Replacements in a minibinder against an Xre/MbcA/ParS-like antitoxin domain

The target is an antitoxin Xre/MbcA/ParS-like toxin-binding domain-containing protein from Pseudomonadaceae.

Target sequence: MLAETLTDSGYLAYRTSLFSLLDVPVSASALEIHKQISECFPATRLMQLSEDGVAAAVERDLVIPLRTLKTRIERDLSLTIDESDRLFRIAHVHALADAVFGEPAKAKRWLSKSKERFGGLAPMHLLTTQHGANMVEDMLLRISLGLAF

Starting binder, the first baseline: SRLEKLREFVEMGPSPEEMRRNRFAFRQTIRRGRRYAGRYVKDEEEREEIQRLLDELKRRLREAEEEEEQQ

The predicted pose of the binder on its target:
Amino acid sequence: MLAETLTDSGYLAYRTSLFSLLDVPVSASALEIHKQISECFPATRLMQLSEDGVAAAVERDLVIPLRTLKTRIERDLSLTIDESDRLFRIAHVHALADAVFGEPAKAKRWLSKSKERFGGLAPMHLLTTQHGANMVEDMLLRISLGLAF
Amino acid sequence: SRLEKLREFVEMGPSPEEMRRNRFAFRQTIRRGRRYAGRYVKDEEEREEIQRLLDELKRRLREAEEEEEQQ
Repeated sequence: MLAETLTDSGYLAYRTSLFSLLDVPVSASALEIHKQISECFPATRLMQLSEDGVAAAVERDLVIPLRTLKTRIERDLSLTIDESDRLFRIAHVHALADAVFGEPAKAKRWLSKSKERFGGLAPMHLLTTQHGANMVEDMLLRISLGLAF
Repeated sequence: SRLEKLREFVEMGPSPEEMRRNRFAFRQTIRRGRRYAGRYVKDEEEREEIQRLLDELKRRLREAEEEEEQQ
């Protein structure tokens, strides 16, 4: 993953942020992360990210419709595996941005601001597909190396 | 479980320098953990243990920042 190309300190920041977002242990291997996604995240985790102002409404809606999310929470249910995979995609990009910019507020501003290179879309709107998330990851890596323009 | 994952996180033991360099990430872990425990953890003993672990993490971060000031 592109996060592994960060410095050791940057990688720790990424993993610490990912833990704060999804309870993914810092020590978790790639296989353990895959298993945790496959176990499905609690619906309350997505709601917390929305309530804490981390996930914008457009990002929350990428995972699951709000009406359905509320029903899942009322029934103490988890997201599905596909919903959990989309949640991980969003959290991963946010954690990477946190590590690259060093401050969550800067990361959030960058993810929410329209970019000409993305056809006028903000990076958070590209998270509808894994290909879009890969585009955002690539730009974050370039920024971390001082190569973005 | 969330409690076990938090306990492992607190026990990972990053150096004071690593904690200072990544202080925003550790602060967010503490803040989000406290909010989650207050909103979604119904068992009082589990909630109290989560708060205790987060208080310990906050103490370590504070000590790391104080060590830098003393050097």

Every structure and binding outcome here is a computer prediction, and none is a measurement.

1. In the binder's first helix, R2 forms a salt bridge with target D23 but also lies near the like charge of target R45. Does R2F leave the predicted affinity intact? No, it drops sharply, and the baseline stays. The mutant has no reliable modelled placement on the target. Phenylalanine gives up both the attraction and the repulsion, and the contacts do not explain why the net cost is so large.

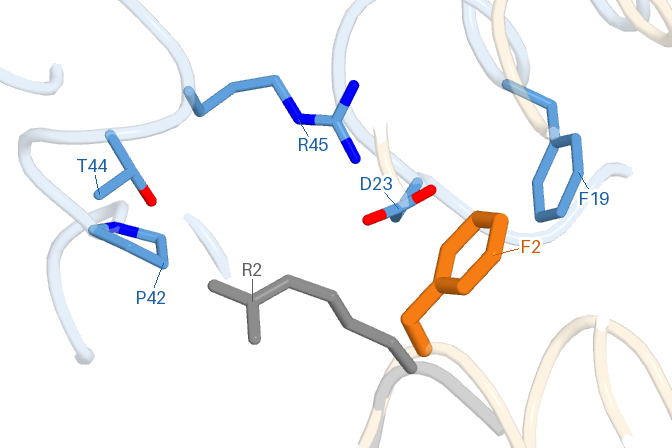
R2F overlaid on the baseline pose near target F19, D23 and R45, with the old side chain gray, the new one orange and target residues blue. In every panel, a dashed line is a polar contact in that particular model; the text counts only contacts that most of the models share.

2. Binder K5 rests against target loop residues D23 and P25. In the binder's second helix, R35 pairs with target D52, while Y36 hydrogen-bonds to target T44 and lies against R45 and Q48. How would you characterise the outcome of K5E/R35V/Y36I? Predicted binding is severely impaired, so the mutant is dropped. Its position is uncertain. An acid beside target D23, a lost salt bridge and a lost aromatic ring could each contribute.

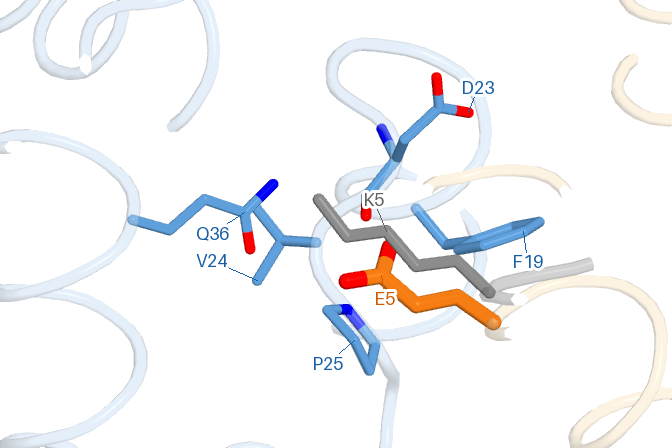
K5E overlaid on the baseline pose near target D23 and P25.

3. Binder L6 touches target F19, binder E8 hydrogen-bonds to target S27, and binder Y36 meets target T44, R45 and Q48. Suppose someone swaps in L6K/E8M/Y36H: is that an upgrade? No, it is a steep predicted downgrade, and the baseline holds. No dependable complex emerges. Lysine may suit the hydrophobic target F19 poorly, methionine is a weak hydrogen-bond partner and histidine is shorter than tyrosine, but their effects cannot be separated.

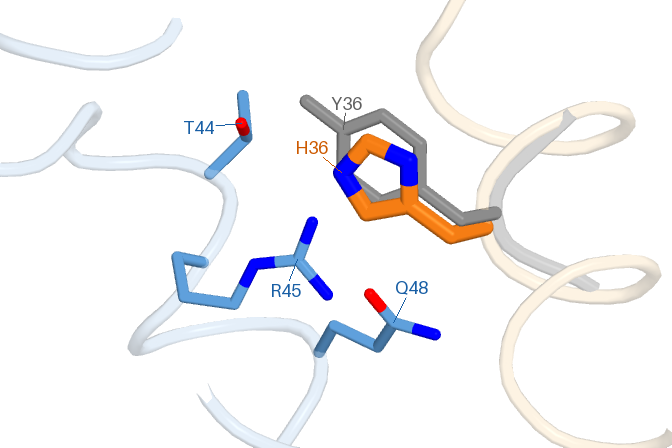
Y36H with target T44, R45 and Q48.

4. Binder K5 lies along target D23 and P25, and binder F26, in the second helix, leans on target T16. Does K5D/F26M weaken the modelled interaction? Yes, greatly, and neither replacement is kept. The binding arrangement is unresolved. As in mutant 2, an acid at binder position 5 may repel target D23, although both mutants carry other changes.

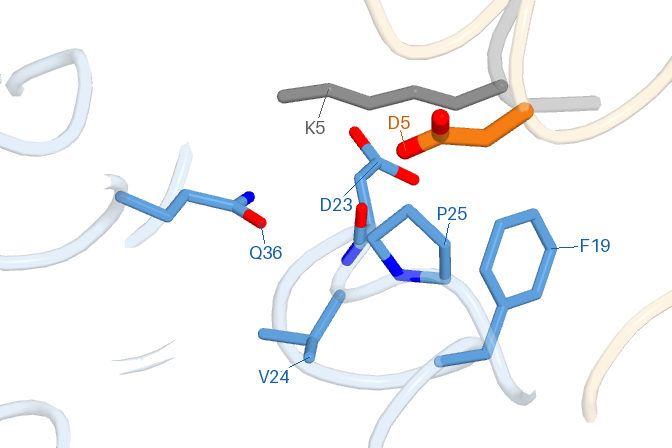
K5D overlaid on the baseline pose beside target D23 and P25.

5. Binder Y40, in the second helix, covers target T44 and Q48 and hydrogen-bonds to target E51. Does Y40K leave the computed affinity intact? No, it falls a long way, and the baseline is unchanged. The mutant finds no convincing position. Lysine could in principle pair with target E51, so the result suggests that a broad ring against this target helix matters more than a complementary charge.

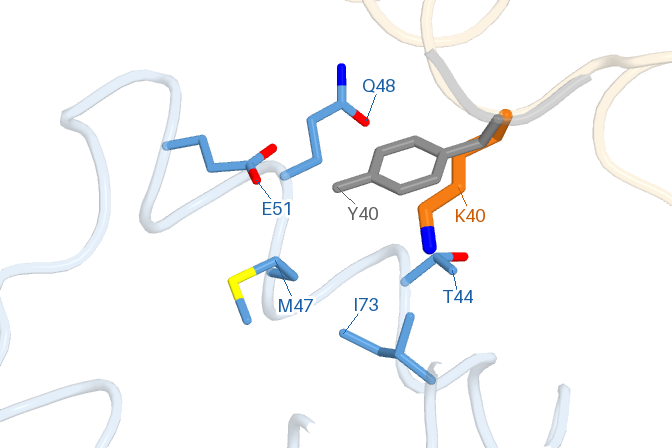
Y40K overlaid on the baseline pose near target T44, Q48 and E51.

6. Binder F24, in the second helix, touches target E103 and P104, while binder Y40 contacts target T44, Q48 and E51. How would you describe the outcome of F24H/Y40W? Predicted binding improves, and this mutant becomes the baseline. H24 keeps the same neighbours. W40 gives up the hydrogen bond to target E51 and lies against target T44, M47 and I73. Reaching this hydrophobic surface with a larger ring plausibly helps, though H24 may share the credit.

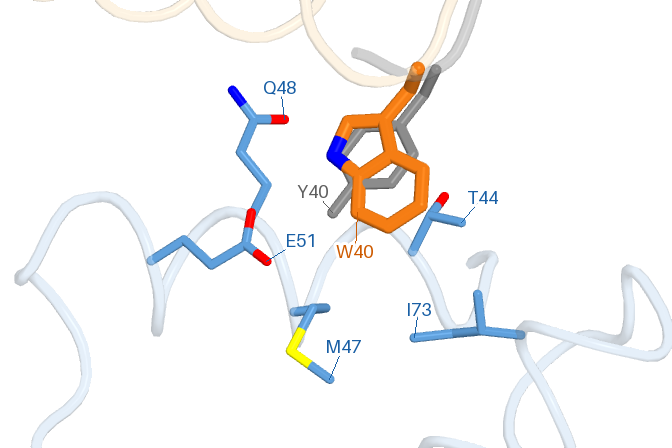
Y40W with target T44, M47, E51 and I73.

7. Binder F9, in the first helix, nestles among target T16, F19 and V26, while binder R31, in the second, only grazes target D52. Would swapping in F9Y/R31M be an upgrade? No, the prediction is a large downgrade, and the mutant is set aside. Y9 still touches target F19 and V26 and now hydrogen-bonds to target T16. M31 makes no lasting contact, and binder H24 loses target P104. A hydroxyl may be unwelcome in this largely nonpolar site, but R31M clouds that reading.

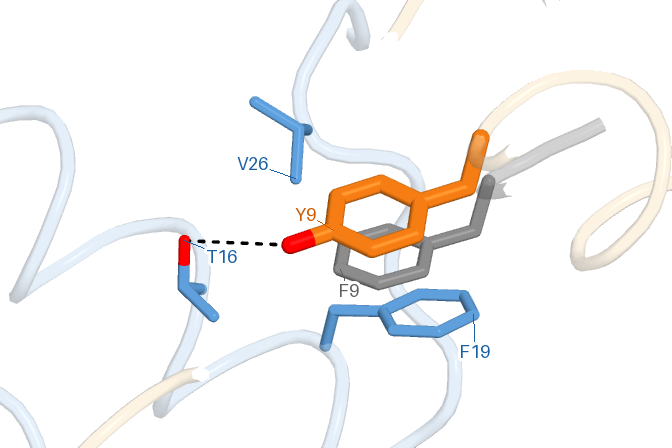
F9Y among target T16, F19 and V26.

8. Binder R2 touches and pairs with target D23, close to target R45. In the second helix, binder R21 brushes target S9 and binder N22 sits against target A13. Does R2H/R21A/N22L weaken the predicted interaction? Yes, it does, and the baseline stands. H2 hydrogen-bonds to target D23 and R45, A21 has no stable contact, and L22 meets target L12 and A13. Elsewhere, binder H24 loses target P104 and binder F26 loses target T16. These losses may outweigh the new contacts, but cannot be traced to one replacement.

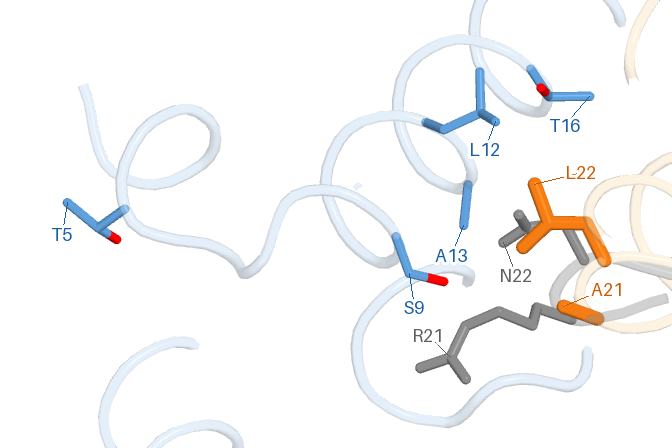
N22L and R21A near target S9, L12 and A13.

9. Binder R21 skims target S9, and binder Y36 rests on target Q48. Binder R32, in the second helix, lies against target S20 and L21, with a hydrogen bond to S20 and a backbone hydrogen bond involving target Q48. Does R21Y/R32A/Y36R leave the modelled affinity intact? No, it drops heavily, so nothing carries forward. Y21 settles against target S9, while A32 hardly reaches target S20 and D52. R36 keeps target Q48 and bonds to D52 and the S20 backbone, but sits near the positive target R45. Binder H24 and W40 lose target P104 and I73, respectively. The new arginine seems a poor substitute for the R32 and Y36 contacts.

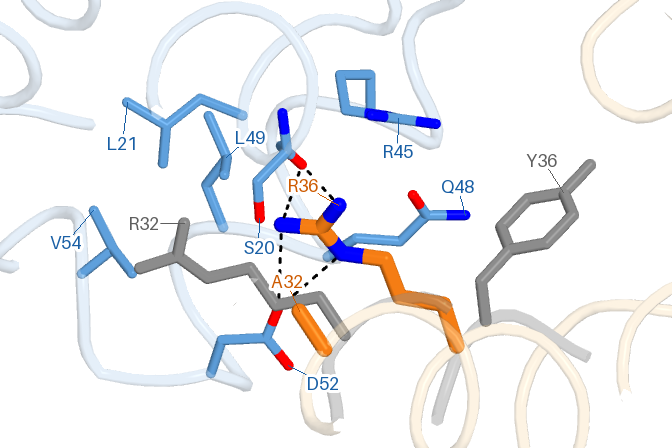
Y36R and R32A near target S20, R45, Q48 and D52.

10. Binder F9 contacts target T16, F19 and V26, and binder A25, in the second helix, also touches target T16. How would you characterise the outcome of F9Y/A25G? Computed binding is badly impaired, and the baseline remains. The mutant cannot be placed with any certainty. Glycine removes a contacting methyl group and tends to destabilise helices. F9Y again accompanies a large loss, though again it has a partner.

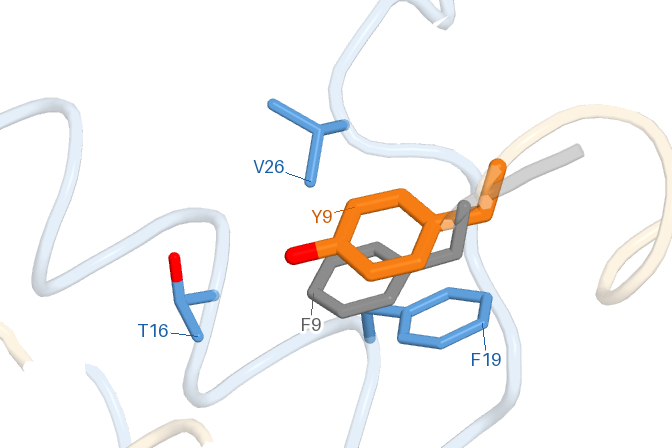
F9Y beside target T16, F19 and V26.

11. Binder R35 forms a salt bridge with target D52. Suppose someone swaps in R35K: is that an upgrade? No, it is a major predicted downgrade, and arginine stays. K35 makes only slight contact with target D52. The charge is the same, so the likely difference is arginine's longer reach and flat guanidinium group, which suits pairing with a carboxylate.

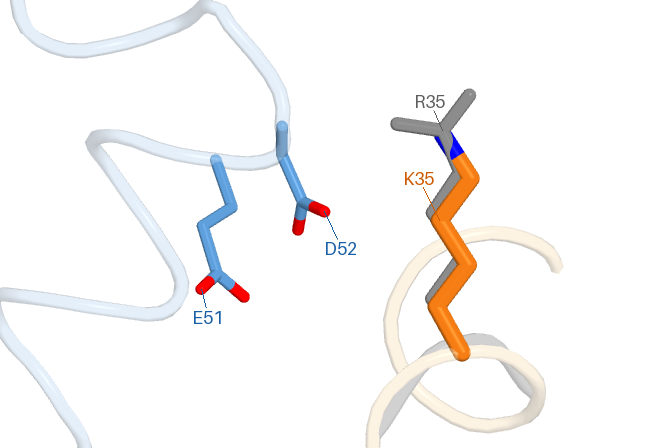
R35K near target E51 and D52.

12. Binder R2 pairs with target D23 near target R45, binder E8 now only brushes target S27, and binder A25 touches target T16. Does R2K/E8M/A25P weaken the predicted interaction? Yes, severely, and the mutant is discarded. No trustworthy arrangement is found. Proline lacks the backbone NH that a helix needs and may distort the second helix where it meets the target, although the other replacements could also matter.

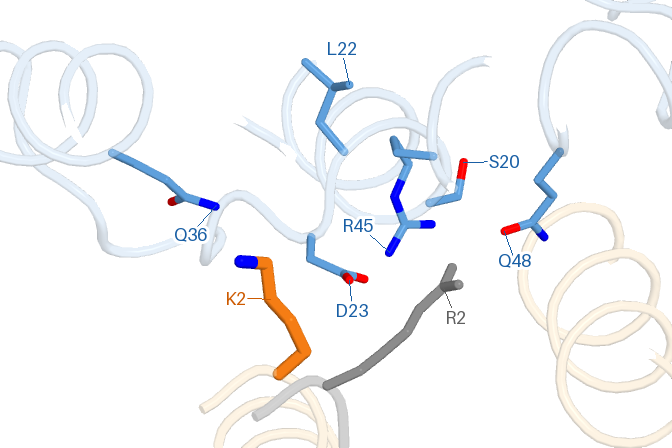
R2K overlaid on the baseline pose near target D23 and R45.

13. Binder R2 still touches target D23 and forms a salt bridge with it, close to the positive target R45. Does R2W leave the computed affinity intact? No, affinity actually increases in the prediction, and this mutant becomes the baseline. W2 lies against target D23, with neither the salt bridge nor the charge repulsion. A neutral ring may therefore serve better here. The contacts do not explain why phenylalanine fared so differently in mutant 1, which started from another baseline.

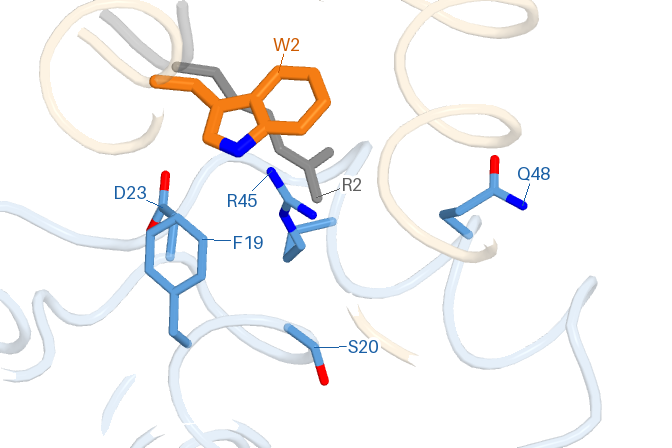
R2W near target F19, D23 and R45.

14. Binder F9 sits among target T16, F19 and V26. In the second helix, binder T29 touches target F19 and binder R35 pairs with target D52. What is the binding outcome of F9V/T29L/R35H? It is predicted to be greatly impaired, and the baseline is retained. Where the mutant would sit is unclear. Valine may underfill the space of F9, leucine may crowd target F19, and histidine probably cannot reproduce the salt bridge.

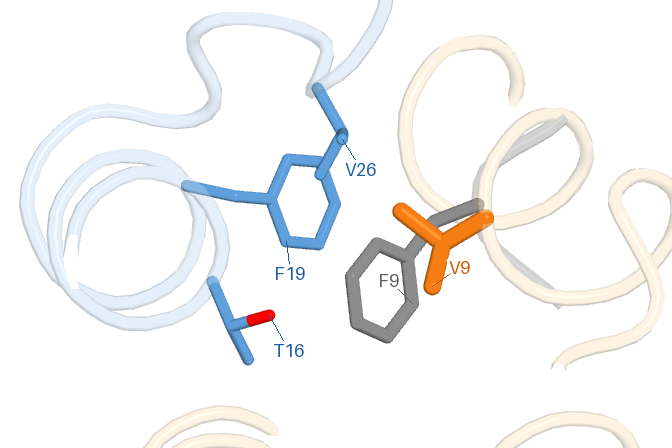
F9V overlaid on the baseline pose with target T16, F19 and V26.

15. In the baseline carrying W2, binder R35 keeps its salt bridge to target D52. Would swapping in R35K be an upgrade here? No, it is again a large predicted downgrade, and R35 is kept. This time the complex has no well-defined arrangement. The same single replacement has cost heavily in two backgrounds, which suggests that positive charge alone is not enough.

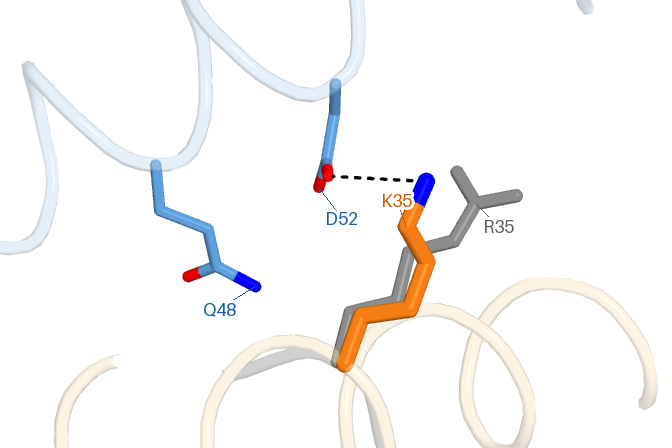
R35K near target Q48 and D52.

16. Binder K5 lies against target D23 and P25, binder L6 against target F19, and binder A25 against target T16. Does K5N/L6V/A25I weaken the modelled interaction? No, the predicted interaction tightens, and this mutant becomes the baseline. N5 touches and hydrogen-bonds to target D23, while V6 only grazes target F19. I25 spreads across target A13, T16, S17, D98 and P104. Binder T29 gains target T16 and S20, though binder H24 loses target P104. Isoleucine probably fills space that alanine left empty, but its share of the gain is not isolated.

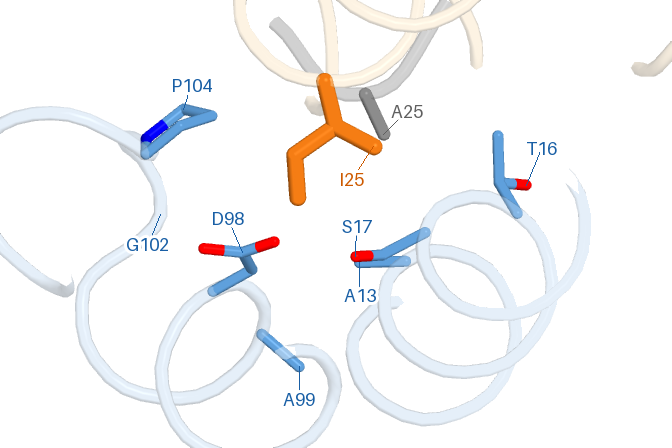
A25I among target A13, T16, S17, D98 and P104.

17. Binder W2 rests on target D23. Binder N22 touches target A13 and hydrogen-bonds to target S9, including its backbone. Binder E44, in the third helix, has no persistent target contact. Does W2F/N22L/E44P leave the predicted affinity intact? No, it actually rises, and all three replacements are kept. F2 touches target D23 and R45, L22 lies against target L12 and A13, and P44 stays clear of the interface. Binder M12 gains target L12 as binder E18 loses it. More hydrophobic cover around target L12 may help. F2 and L22 both appeared in poorer mutants, however, so their value seems to depend on context.

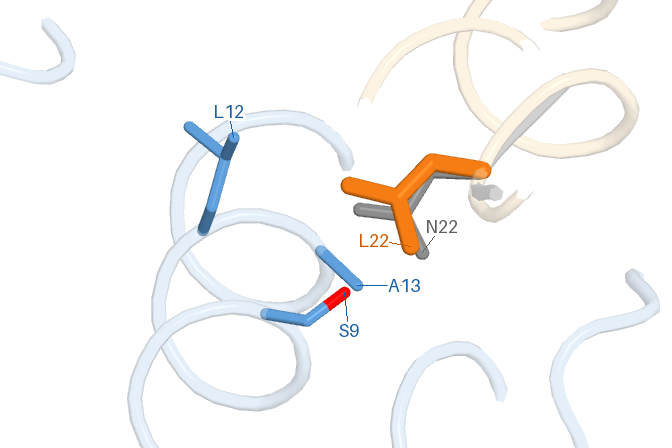
N22L with target S9, L12 and A13.

Mutant 17 is the best design overall, with a confidently modelled interface and predicted binding far better than the start. It carries R2F/K5N/L6V/N22L/F24H/A25I/Y40W/E44P.

Final binder: SFLENVREFVEMGPSPEEMRRLRHIFRQTIRRGRRYAGRWVKDPEEREEIQRLLDELKRRLREAEEEEEQQ

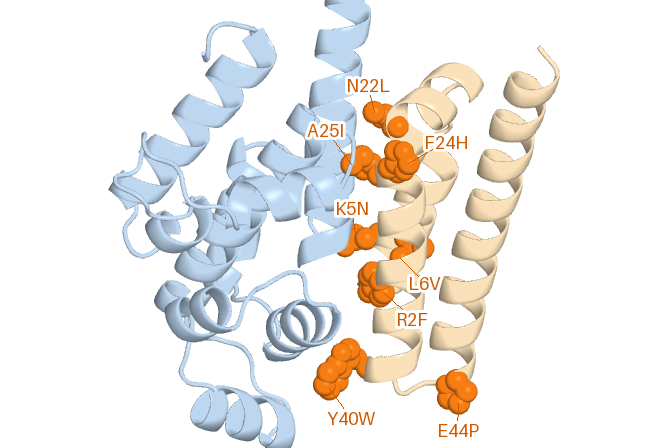
The final complex, with the target pale blue, the binder pale orange and side chains that differ from the start shown as orange spheres.

The predictions favor nonpolar cover along the target helix bearing L12, A13, T16 and F19. Binder F9, M12, L22, I25 and F26 provide it, alongside the small T29, with I25 also reaching target P104. Near target T44 and Q48, they favor aromatic rings at binder positions 36 and 40, where tryptophan extends to target M47 and I73. Arginines supply key polar contacts: binder R32 to target S20, R35 to target D52 and R39 to target E51. Around target D23, the best model uses neutral side chains, an aromatic at binder position 2 and asparagine at 5, although the benefit of the ring depends on its background.

The clearest replacements to avoid, according to the predictions, are lysine at binder positions 35 and 40, each tested alone. Evidence from combined replacements also argues, less firmly, against an acid at 5, tyrosine or valine at 9, glycine or proline at 25, and giving up R32 or Y36.